# Tuning a nanobody against a glutaredoxin family protein

The starting design is a 118-residue nanobody that sits across a stretch of loops and a neighbouring helix on its target, a glutaredoxin family protein.

Target sequence: MADKNVTVYSTQTCPYCKMVKEFLKENGVAFKEVDVAADPKEAEALVARTGQMGVPQIDIDGDVVVGFDKDKLKKKLGL

Starting nanobody: EVQLVESGGGLVQPGGSLRLSCAASGYTVSSLNNGWYRQAPGKGREFVAAILVNGLTLYADSVKGRFTISRDNSKNTVYLQMNSLRAEDTAVYYCAAQYPTDIRNRYWGQGTQVTVSS

Backbone model:
């Protein structure tokens, strides 16, 4: 099985971000978190890459899932 | 219903300035993330600038130091001040609004043409 480099871009008060993190934990997927409210440079780089001005966004080996899209997350993670 | 109406585009010489306006209705500009995007002929729509609910401003590398996004809550309007314009800035500019924590939908304006030509 291949390890995935997963990063969750989130804020502290984002309900869908909490749902994404719970989904990943339930499926045994390790991930890093970036709080976009606390890190303006990371937020800027993310929006420049994806064009999306909000959270959650989930970077899986450089391929970003926008929003809590369970079907896309399963597909990209091999679940 | 969220509506966004851009204005202020036009023809300008290289080195010139323009200010774009995005008049919003159906929401308060301080309650959503607002941004500007642009699309040059034959290219995809690209991010230019954003002003987030918390006041943070974000810019594409290609416009940093030249463009400034701002908002005026009393007029419910978002602005893009464009200075030191270059030929490569020629594009249709679109205003956008997006919920910060439910990003499934972005709302778009109709676009305003900016042409930088000598």
């Amino acid at each position: 099985m291949a390890d995935k480099n997963v990063t969750v871009y989130s804020t502290q008060t984002c309900p869908y971000c909490k749902m994404v993190k719970e989904f990943l934990k339930e499926n045994g997927v390790a991930f890093k978190e970036v709080d976009v409210a606390a890190d303006p440079k990371e937020a800027e780089a993310l929006v420049a890459r994806t064009g999306q001005m909000g959270v959650p966004q989930i970077d899986i080996d450089g391929d970003v899932v926008v929003g809590f899209d369970k079907d896309k997350l399963k597909k990209k993670l091999g679940l | 219903e969220v509506q966004l109406v851009e204005s202020g585009g036009g023809l300008v010489q290289p080195g010139g300035s323009l200010r774009l306006s995005c008049a919003a209705s159906g929401y308060t500009v301080s309650s959503l993330n607002n941004g500007w995007y642009r699309q040059a002929p034959g290219k995809g729509r690209e991010f230019v600038a954003a002003i987030l609910v918390n006041g943070l401003t974000l810019y594409a590398d290609s416009v940093k130091g030249r463009f400034t996004i701002s908002r005026d809550n009393s007029k419910n309007t978002v602005y893009l001040q464009m200075n030191s314009l270059r030929a490569e800035d020629t594009a249709v500019y679109y205003c956008a609004a997006q919920y910060p924590t439910d990003i499934r939908n972005r709302y778009w304006g109709q676009g305003t043409q900016v042409t930088v030509s000598s």

Residues are numbered sequentially along each chain, without an antibody numbering scheme. All structures and binding outcomes here come from computer prediction, not from experiment.

The nanobody's Asn33, Tyr37, Gln98, Pro100 and Arg106 hydrogen-bond to the target loop running from Gly51 to Val55, mostly through that loop's backbone. Its CDR3 also reaches the target's Cys14, Tyr16 and Val66, while CDR2 and nearby framework residues cover the helix from Pro40 to Ala48. Each step modifies the current lead, the best design so far, and is judged against it.

## Step 1: valine in place of Ala96

Predicted affinity falls. Ala96, at the base of CDR3, only grazes the target's Met53, whereas valine presses against it. More contact does not help here, perhaps because a branched side chain crowds the methionine. The starting design remains the current lead.

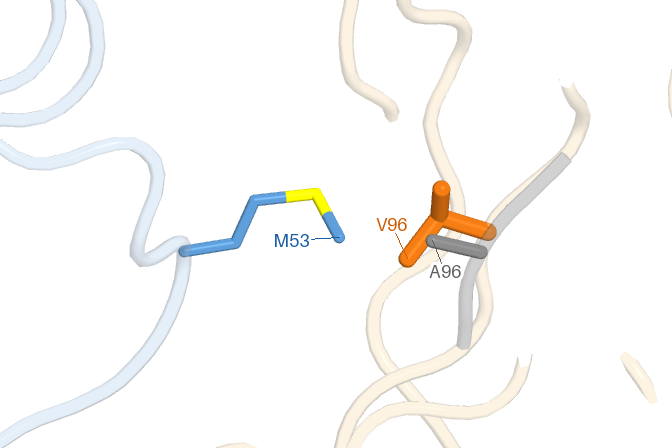
Valine in place of Ala96 beside the target's Met53, with the old side chain gray, the new one orange and target residues blue. Here and below, any dashes link polar atoms that lie close in one sampled model; the description keeps to bonds found in a majority of the models.

## Step 2: valine in place of Arg106

This change is expected to reduce affinity. In CDR3, Arg106 donates a hydrogen bond to the backbone of the target's Gly51, while the short, nonpolar valine merely brushes Gln52. The nanobody's Gln98 gains a bond to the target's Gly54, but its Asp102 loses touch with Tyr16. Arginine's reach and polar tip probably matter, and it stays.

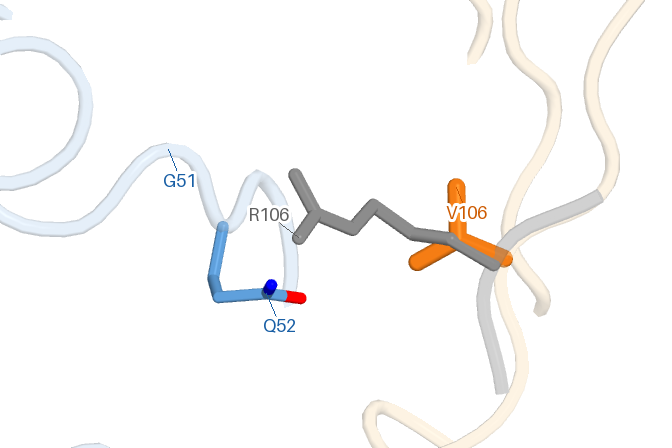
Valine in place of Arg106, with the target's Gly51 and Gln52.

## Step 3: valine in place of Ile103

Predicted affinity rises. Ile103 in CDR3 lies against the target's Gly54, Val55, Gln57 and Val66. Valine gives up Gln57, keeps the others and adds Gln52 and Pro56. One carbon smaller but still branched and hydrophobic, it seems to settle more closely against the loop. This design becomes the current lead.

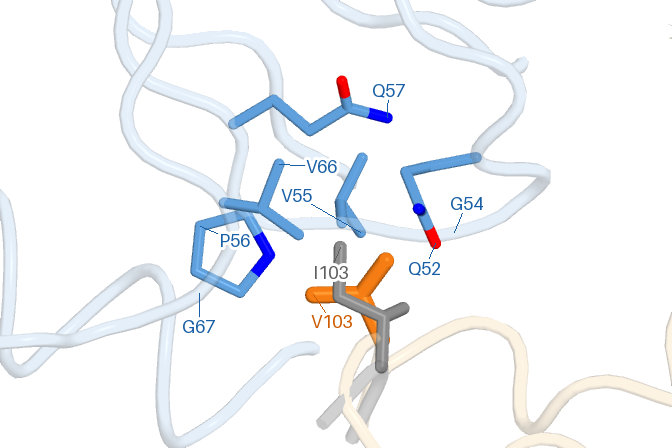
Valine in place of Ile103, among target residues including Gln52, Val55, Pro56, Gln57 and Val66.

## Step 4: glycine in place of Leu56, proline in place of Thr57, phenylalanine in place of Tyr99

The result is expected to be a weaker binder than the current lead. In CDR2, glycine loses leucine's contact with the target's Pro40, and proline loses threonine's faint touch on Glu44. Phenylalanine in CDR3, like the tyrosine before it, only skims the target. The nanobody's Leu58 also parts from the target's Ala43, and its Tyr59 stops bonding to Glu44. A looser hold on the helix is a plausible cause, though no single change can be blamed. None is kept.

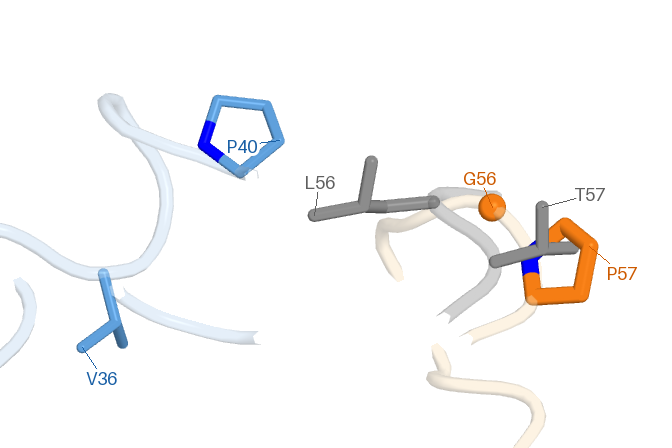
Glycine in place of Leu56 and proline in place of Thr57, with the target's Val36 and Pro40.

## Step 5: leucine in place of Asn33, aspartate in place of Tyr99, phenylalanine in place of Arg106

Predicted affinity decreases, and all three are dropped. Leucine in CDR1 still touches the target's Met53 but cannot make asparagine's bond to its backbone. Phenylalanine trades arginine's bond to the target's Gly51 for contact with Gln52 and Met53, and aspartate makes no lasting contact. The nanobody's Pro100 loses its bond to Val55 too. Together, the results suggest that nonpolar contact is a poor substitute for hydrogen bonds to this loop.

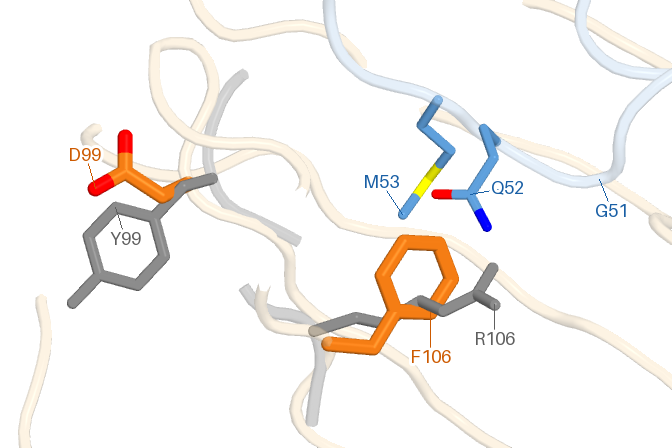
Phenylalanine in place of Arg106 and aspartate in place of Tyr99, with the target's Gly51, Gln52 and Met53.

## Step 6: alanine in place of Asn33

Alanine is expected to reduce affinity. Its methyl group still meets the target's Met53, but the hydrogen bond to that residue's backbone is gone, and the nanobody's Leu58 slips off the target's Ala43. The missing amide is a likely contributor, so Asn33 stays.

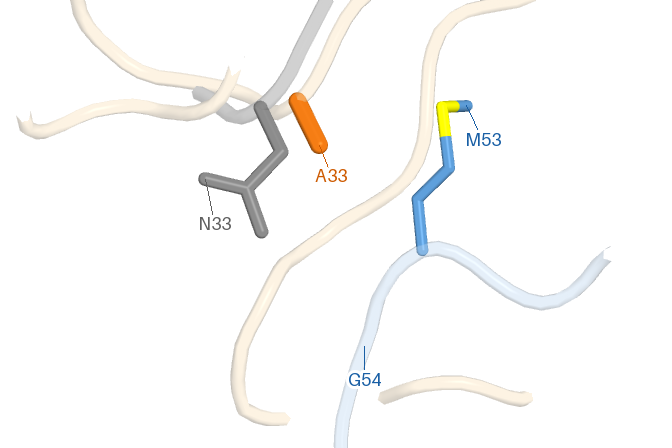
Alanine in place of Asn33, with the target's Met53 and Gly54.

## Step 7: tryptophan in place of Gly35

Predicted affinity falls sharply. Gly35 in CDR1 lies just within reach of the target's Met53. With tryptophan, the prediction finds no reliable binding arrangement, so new contacts cannot be read from it. The large ring may need space that the methionine occupies. The change is discarded.

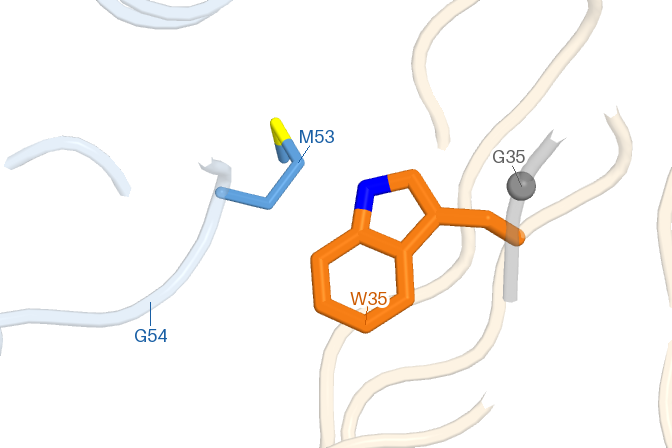
Tryptophan in place of Gly35, with the target's Met53 and Gly54.

## Step 8: serine in place of Asn33

The serine variant is expected to be a weaker binder, and is not kept. Like asparagine, serine touches the target's Met53 and bonds to its backbone, so the contacts do not explain the drop. Asparagine's particular length and shape may count as well as its hydrogen bond.

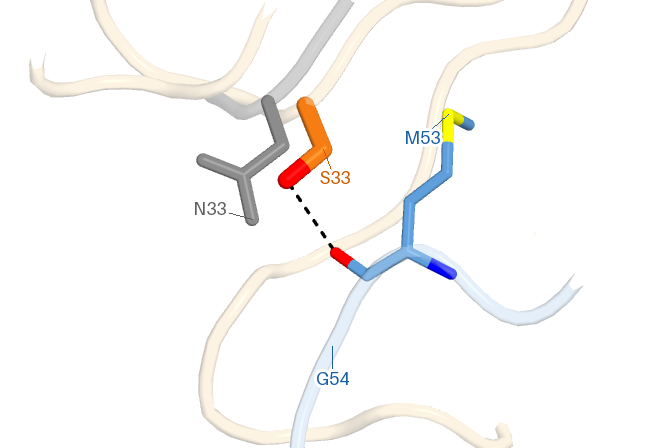
Serine in place of Asn33, with the target's Met53 and Gly54.

## Step 9: arginine in place of Asn33

Here predicted affinity decreases steeply, and the modelled complex is too uncertain to interpret. Arginine can donate hydrogen bonds, but it is charged and probably too long for asparagine's spot beside the target's Met53. The current lead stands.

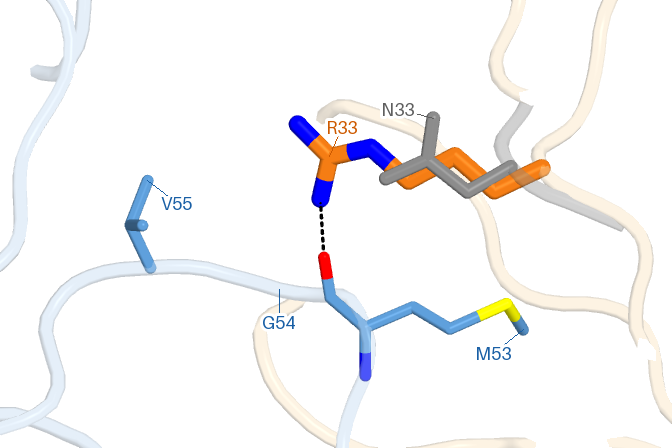
Arginine in place of Asn33, with the target's Met53, Gly54 and Val55.

## Step 10: tyrosine in place of Asn33

Tyrosine is expected to reduce affinity greatly. It touches the target's Met53 and Gly54 but lacks asparagine's backbone bond. Although the nanobody's Asn54 gains a bond to the target's Ala37, its Gln98 loses those to Gln52 and Met53. Bulk here appears to disrupt the neighbouring polar network, and asparagine is retained.

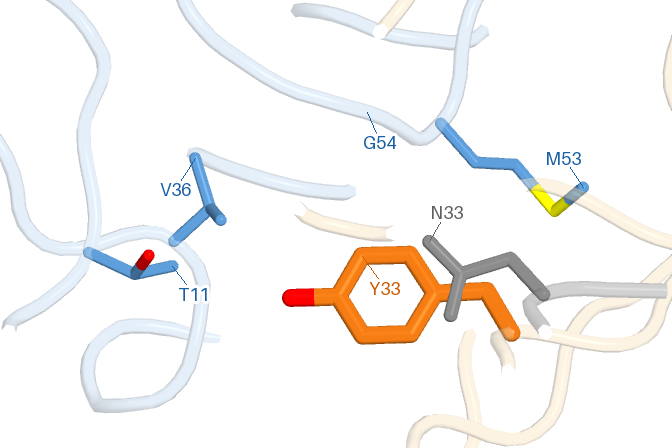
Tyrosine in place of Asn33, with the target's Thr11, Val36, Met53 and Gly54.

## Step 11: arginine in place of Leu52, methionine in place of Leu56, histidine in place of Asn105

Predicted affinity increases. In CDR2, Leu52 only grazes the target's Met53, whereas arginine bonds to its backbone. The longer, flexible methionine keeps leucine's contact with the target's Pro40 and extends to Ala37 and Ala38. Position 105 in CDR3 has no stable contact before or after.

New hydrogen bonds also join the nanobody's Asn54, Gln98 and Arg104 to the target's Ala37, Gly54 and Tyr16, respectively. The CDR2 pair looks the likelier source of the gain, but no variant separates the changes. All three enter the current lead.

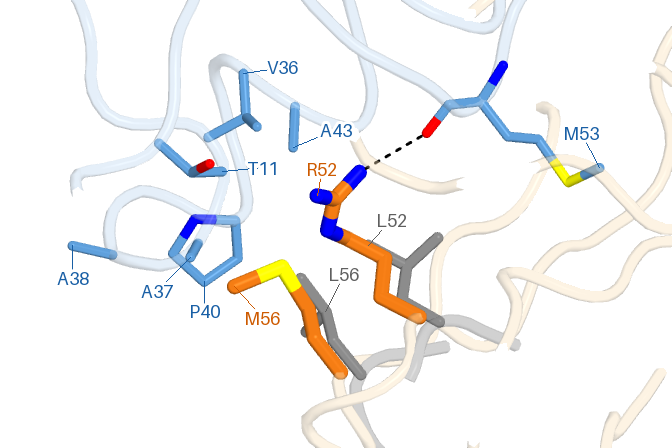
Methionine in place of Leu56 and arginine in place of Leu52, with target residues including Ala37, Ala38, Pro40 and Met53.

## Step 12: valine in place of Pro100

Predicted affinity falls far below that of the current lead. Valine preserves proline's backbone bond to the target's Val55, yet the nanobody's Gln98 and Arg104 lose their bonds to Gly54 and Tyr16. Proline's ring restricts the backbone and may hold CDR3 in a useful shape, so its value could be largely indirect. It stays.

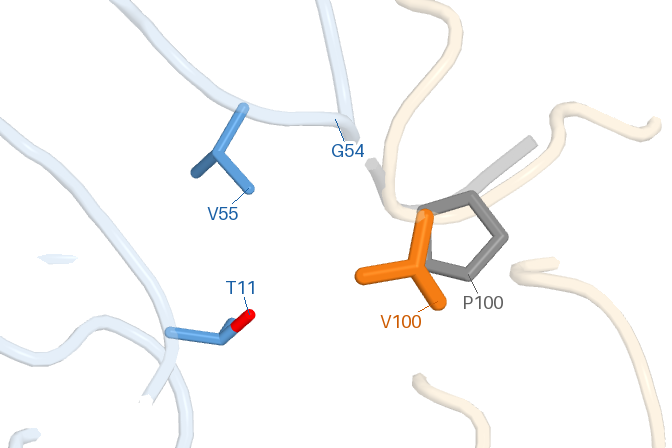
Valine in place of Pro100, with the target's Thr11, Gly54 and Val55.

## Step 13: alanine in place of Asn33, leucine in place of Thr57, glutamate in place of Pro100

This combination is expected to reduce affinity and is set aside. Alanine again forfeits the bond to the target's Met53, and leucine, like threonine, hardly reaches Glu44. Glutamate keeps the backbone bond to the target's Val55, while the nanobody's Gln98 loses its bond to Gly54. Alanine alone lowered predicted affinity earlier, so the other changes' effects are unclear.

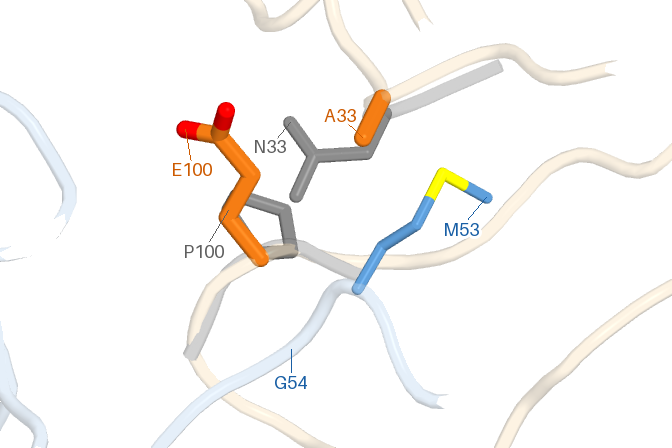
Alanine in place of Asn33 and glutamate in place of Pro100, with the target's Met53 and Gly54.

## Step 14: asparagine in place of Pro100

Predicted affinity decreases, so proline is retained. The backbone bond to the target's Val55 survives again, but the nanobody's Gln98 no longer rests against Met53, and its Arg104 releases Tyr16. This fits a shaping role for proline, though the contacts do not show why valine costs more.

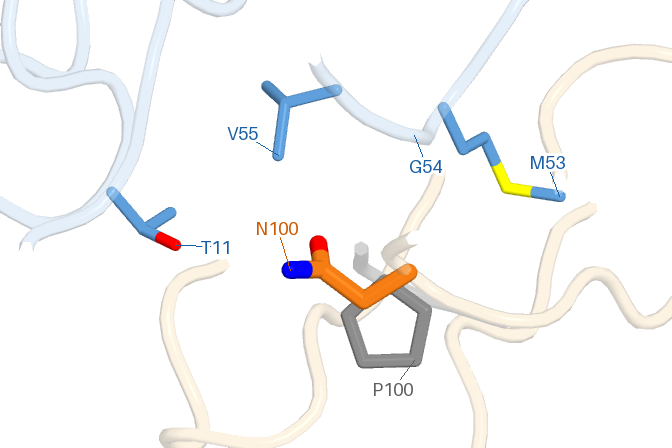
Asparagine in place of Pro100, with the target's Thr11, Met53, Gly54 and Val55.

## Step 15: alanine in place of Asn33, glycine in place of Arg104, methionine in place of Arg106

A weaker binder is expected, and the current lead is unchanged. The original side chains bond to the target's Met53, Tyr16 and Gly51, respectively, and each bond disappears. In exchange, glycine's backbone bonds to the target's Gln52 and methionine leans on Met53. The nanobody's Pro100 and Thr101 also lose their hold on the target's Val55 and Cys14. The combined loss of polar anchors probably outweighs the gains.

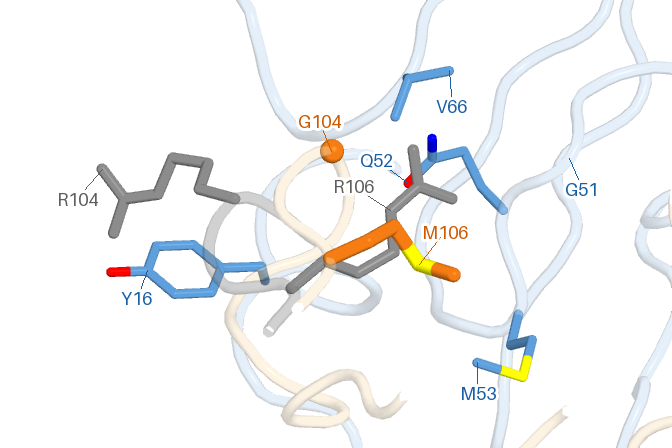
Methionine in place of Arg106 and glycine in place of Arg104, with target residues including Tyr16, Gly51, Gln52 and Met53.

## Step 16: aspartate in place of Thr101

Predicted affinity is essentially unchanged. Both side chains rest against the target's Cys14, and the added charge makes no new interaction. This CDR3 position seems to tolerate either small polar residue, and threonine stays.

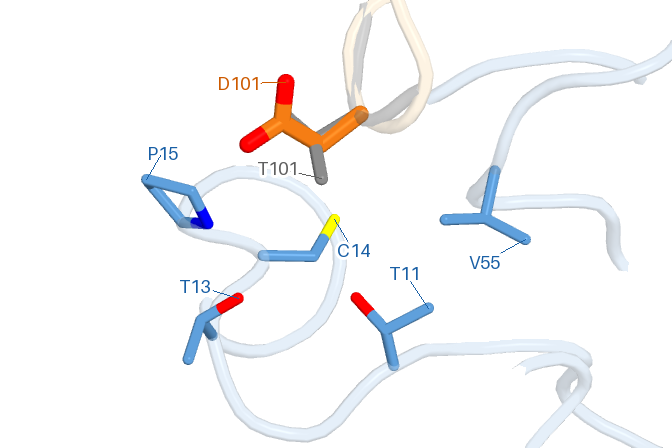
Aspartate in place of Thr101, with target residues including Thr13, Cys14 and Pro15.

## Step 17: tyrosine in place of Gly35

The change is expected to reduce affinity substantially. Where glycine only skims the target's Met53, tyrosine contacts Gln52 and Met53 and bonds to the latter's backbone. However, the nanobody's Asn33 loses its bond to Met53, its Ala50 loses contact with that residue, and its Tyr37 no longer lies against Gly51. As suspected with tryptophan, a ring here seems to crowd the target loop. Glycine stays.

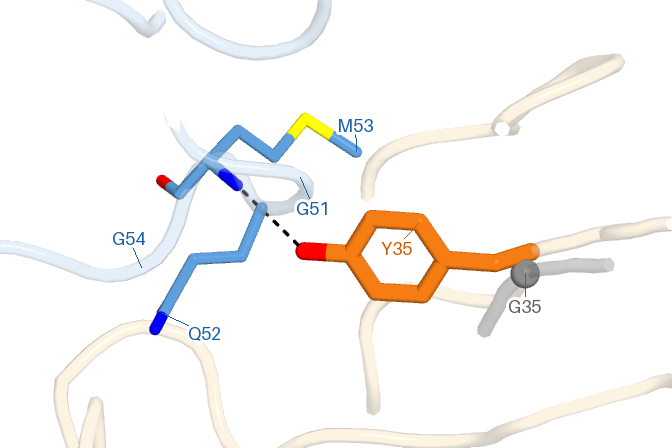
Tyrosine in place of Gly35, with the target's Gly51, Gln52, Met53 and Gly54.

## The final design and what this target wants

The best design is the one from step 11, carrying Arg52, Met56, Val103 and His105. It is expected to be a much stronger binder than the start, and its interface is predicted with confidence.

Final nanobody: EVQLVESGGGLVQPGGSLRLSCAASGYTVSSLNNGWYRQAPGKGREFVAAIRVNGMTLYADSVKGRFTISRDNSKNTVYLQMNSLRAEDTAVYYCAAQYPTDVRHRYWGQGTQVTVSS

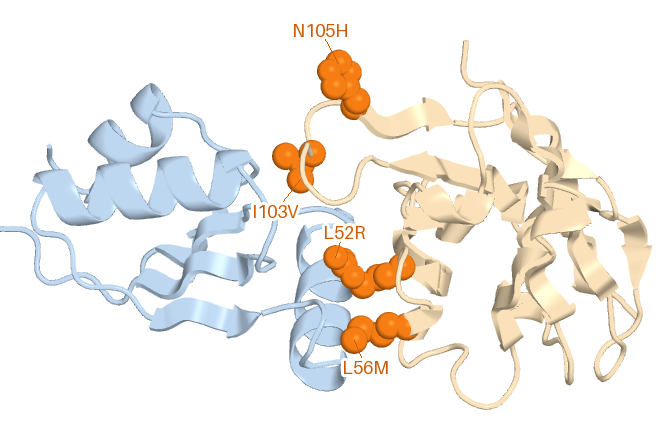
The whole final complex, with the target pale blue, the nanobody pale orange and side chains that differ from the start as orange spheres.

Above all, the predictions favor hydrogen bonds to the backbone of the target's Gly51 to Val55 loop. The nanobody supplies them through polar side chains at Asn33, Tyr37, Arg52, Gln98 and Arg106, and through the backbone of Pro100. Asparagine at 33, proline at 100 and arginine at 106 outperform every replacement tried. Around the target's Met53, the predictions also favor leaving room, with glycine at nanobody position 35 and alanine at 96.

Further out, they favor a compact hydrophobic valine at nanobody position 103, against the target's Val55 and Val66. The nanobody's Met56, Leu58 and Phe47 provide nonpolar cover from Ala37 to Val47, while its Lys64 forms a salt bridge with Glu44 and its Arg104 bonds to Tyr16. Support for Arg52 and Met56 comes only from a combined change.

The main things to avoid are bulky residues at nanobody positions 33 and 35, removing the proline at 100, and trading hydrogen bonds to the loop for nonpolar contact.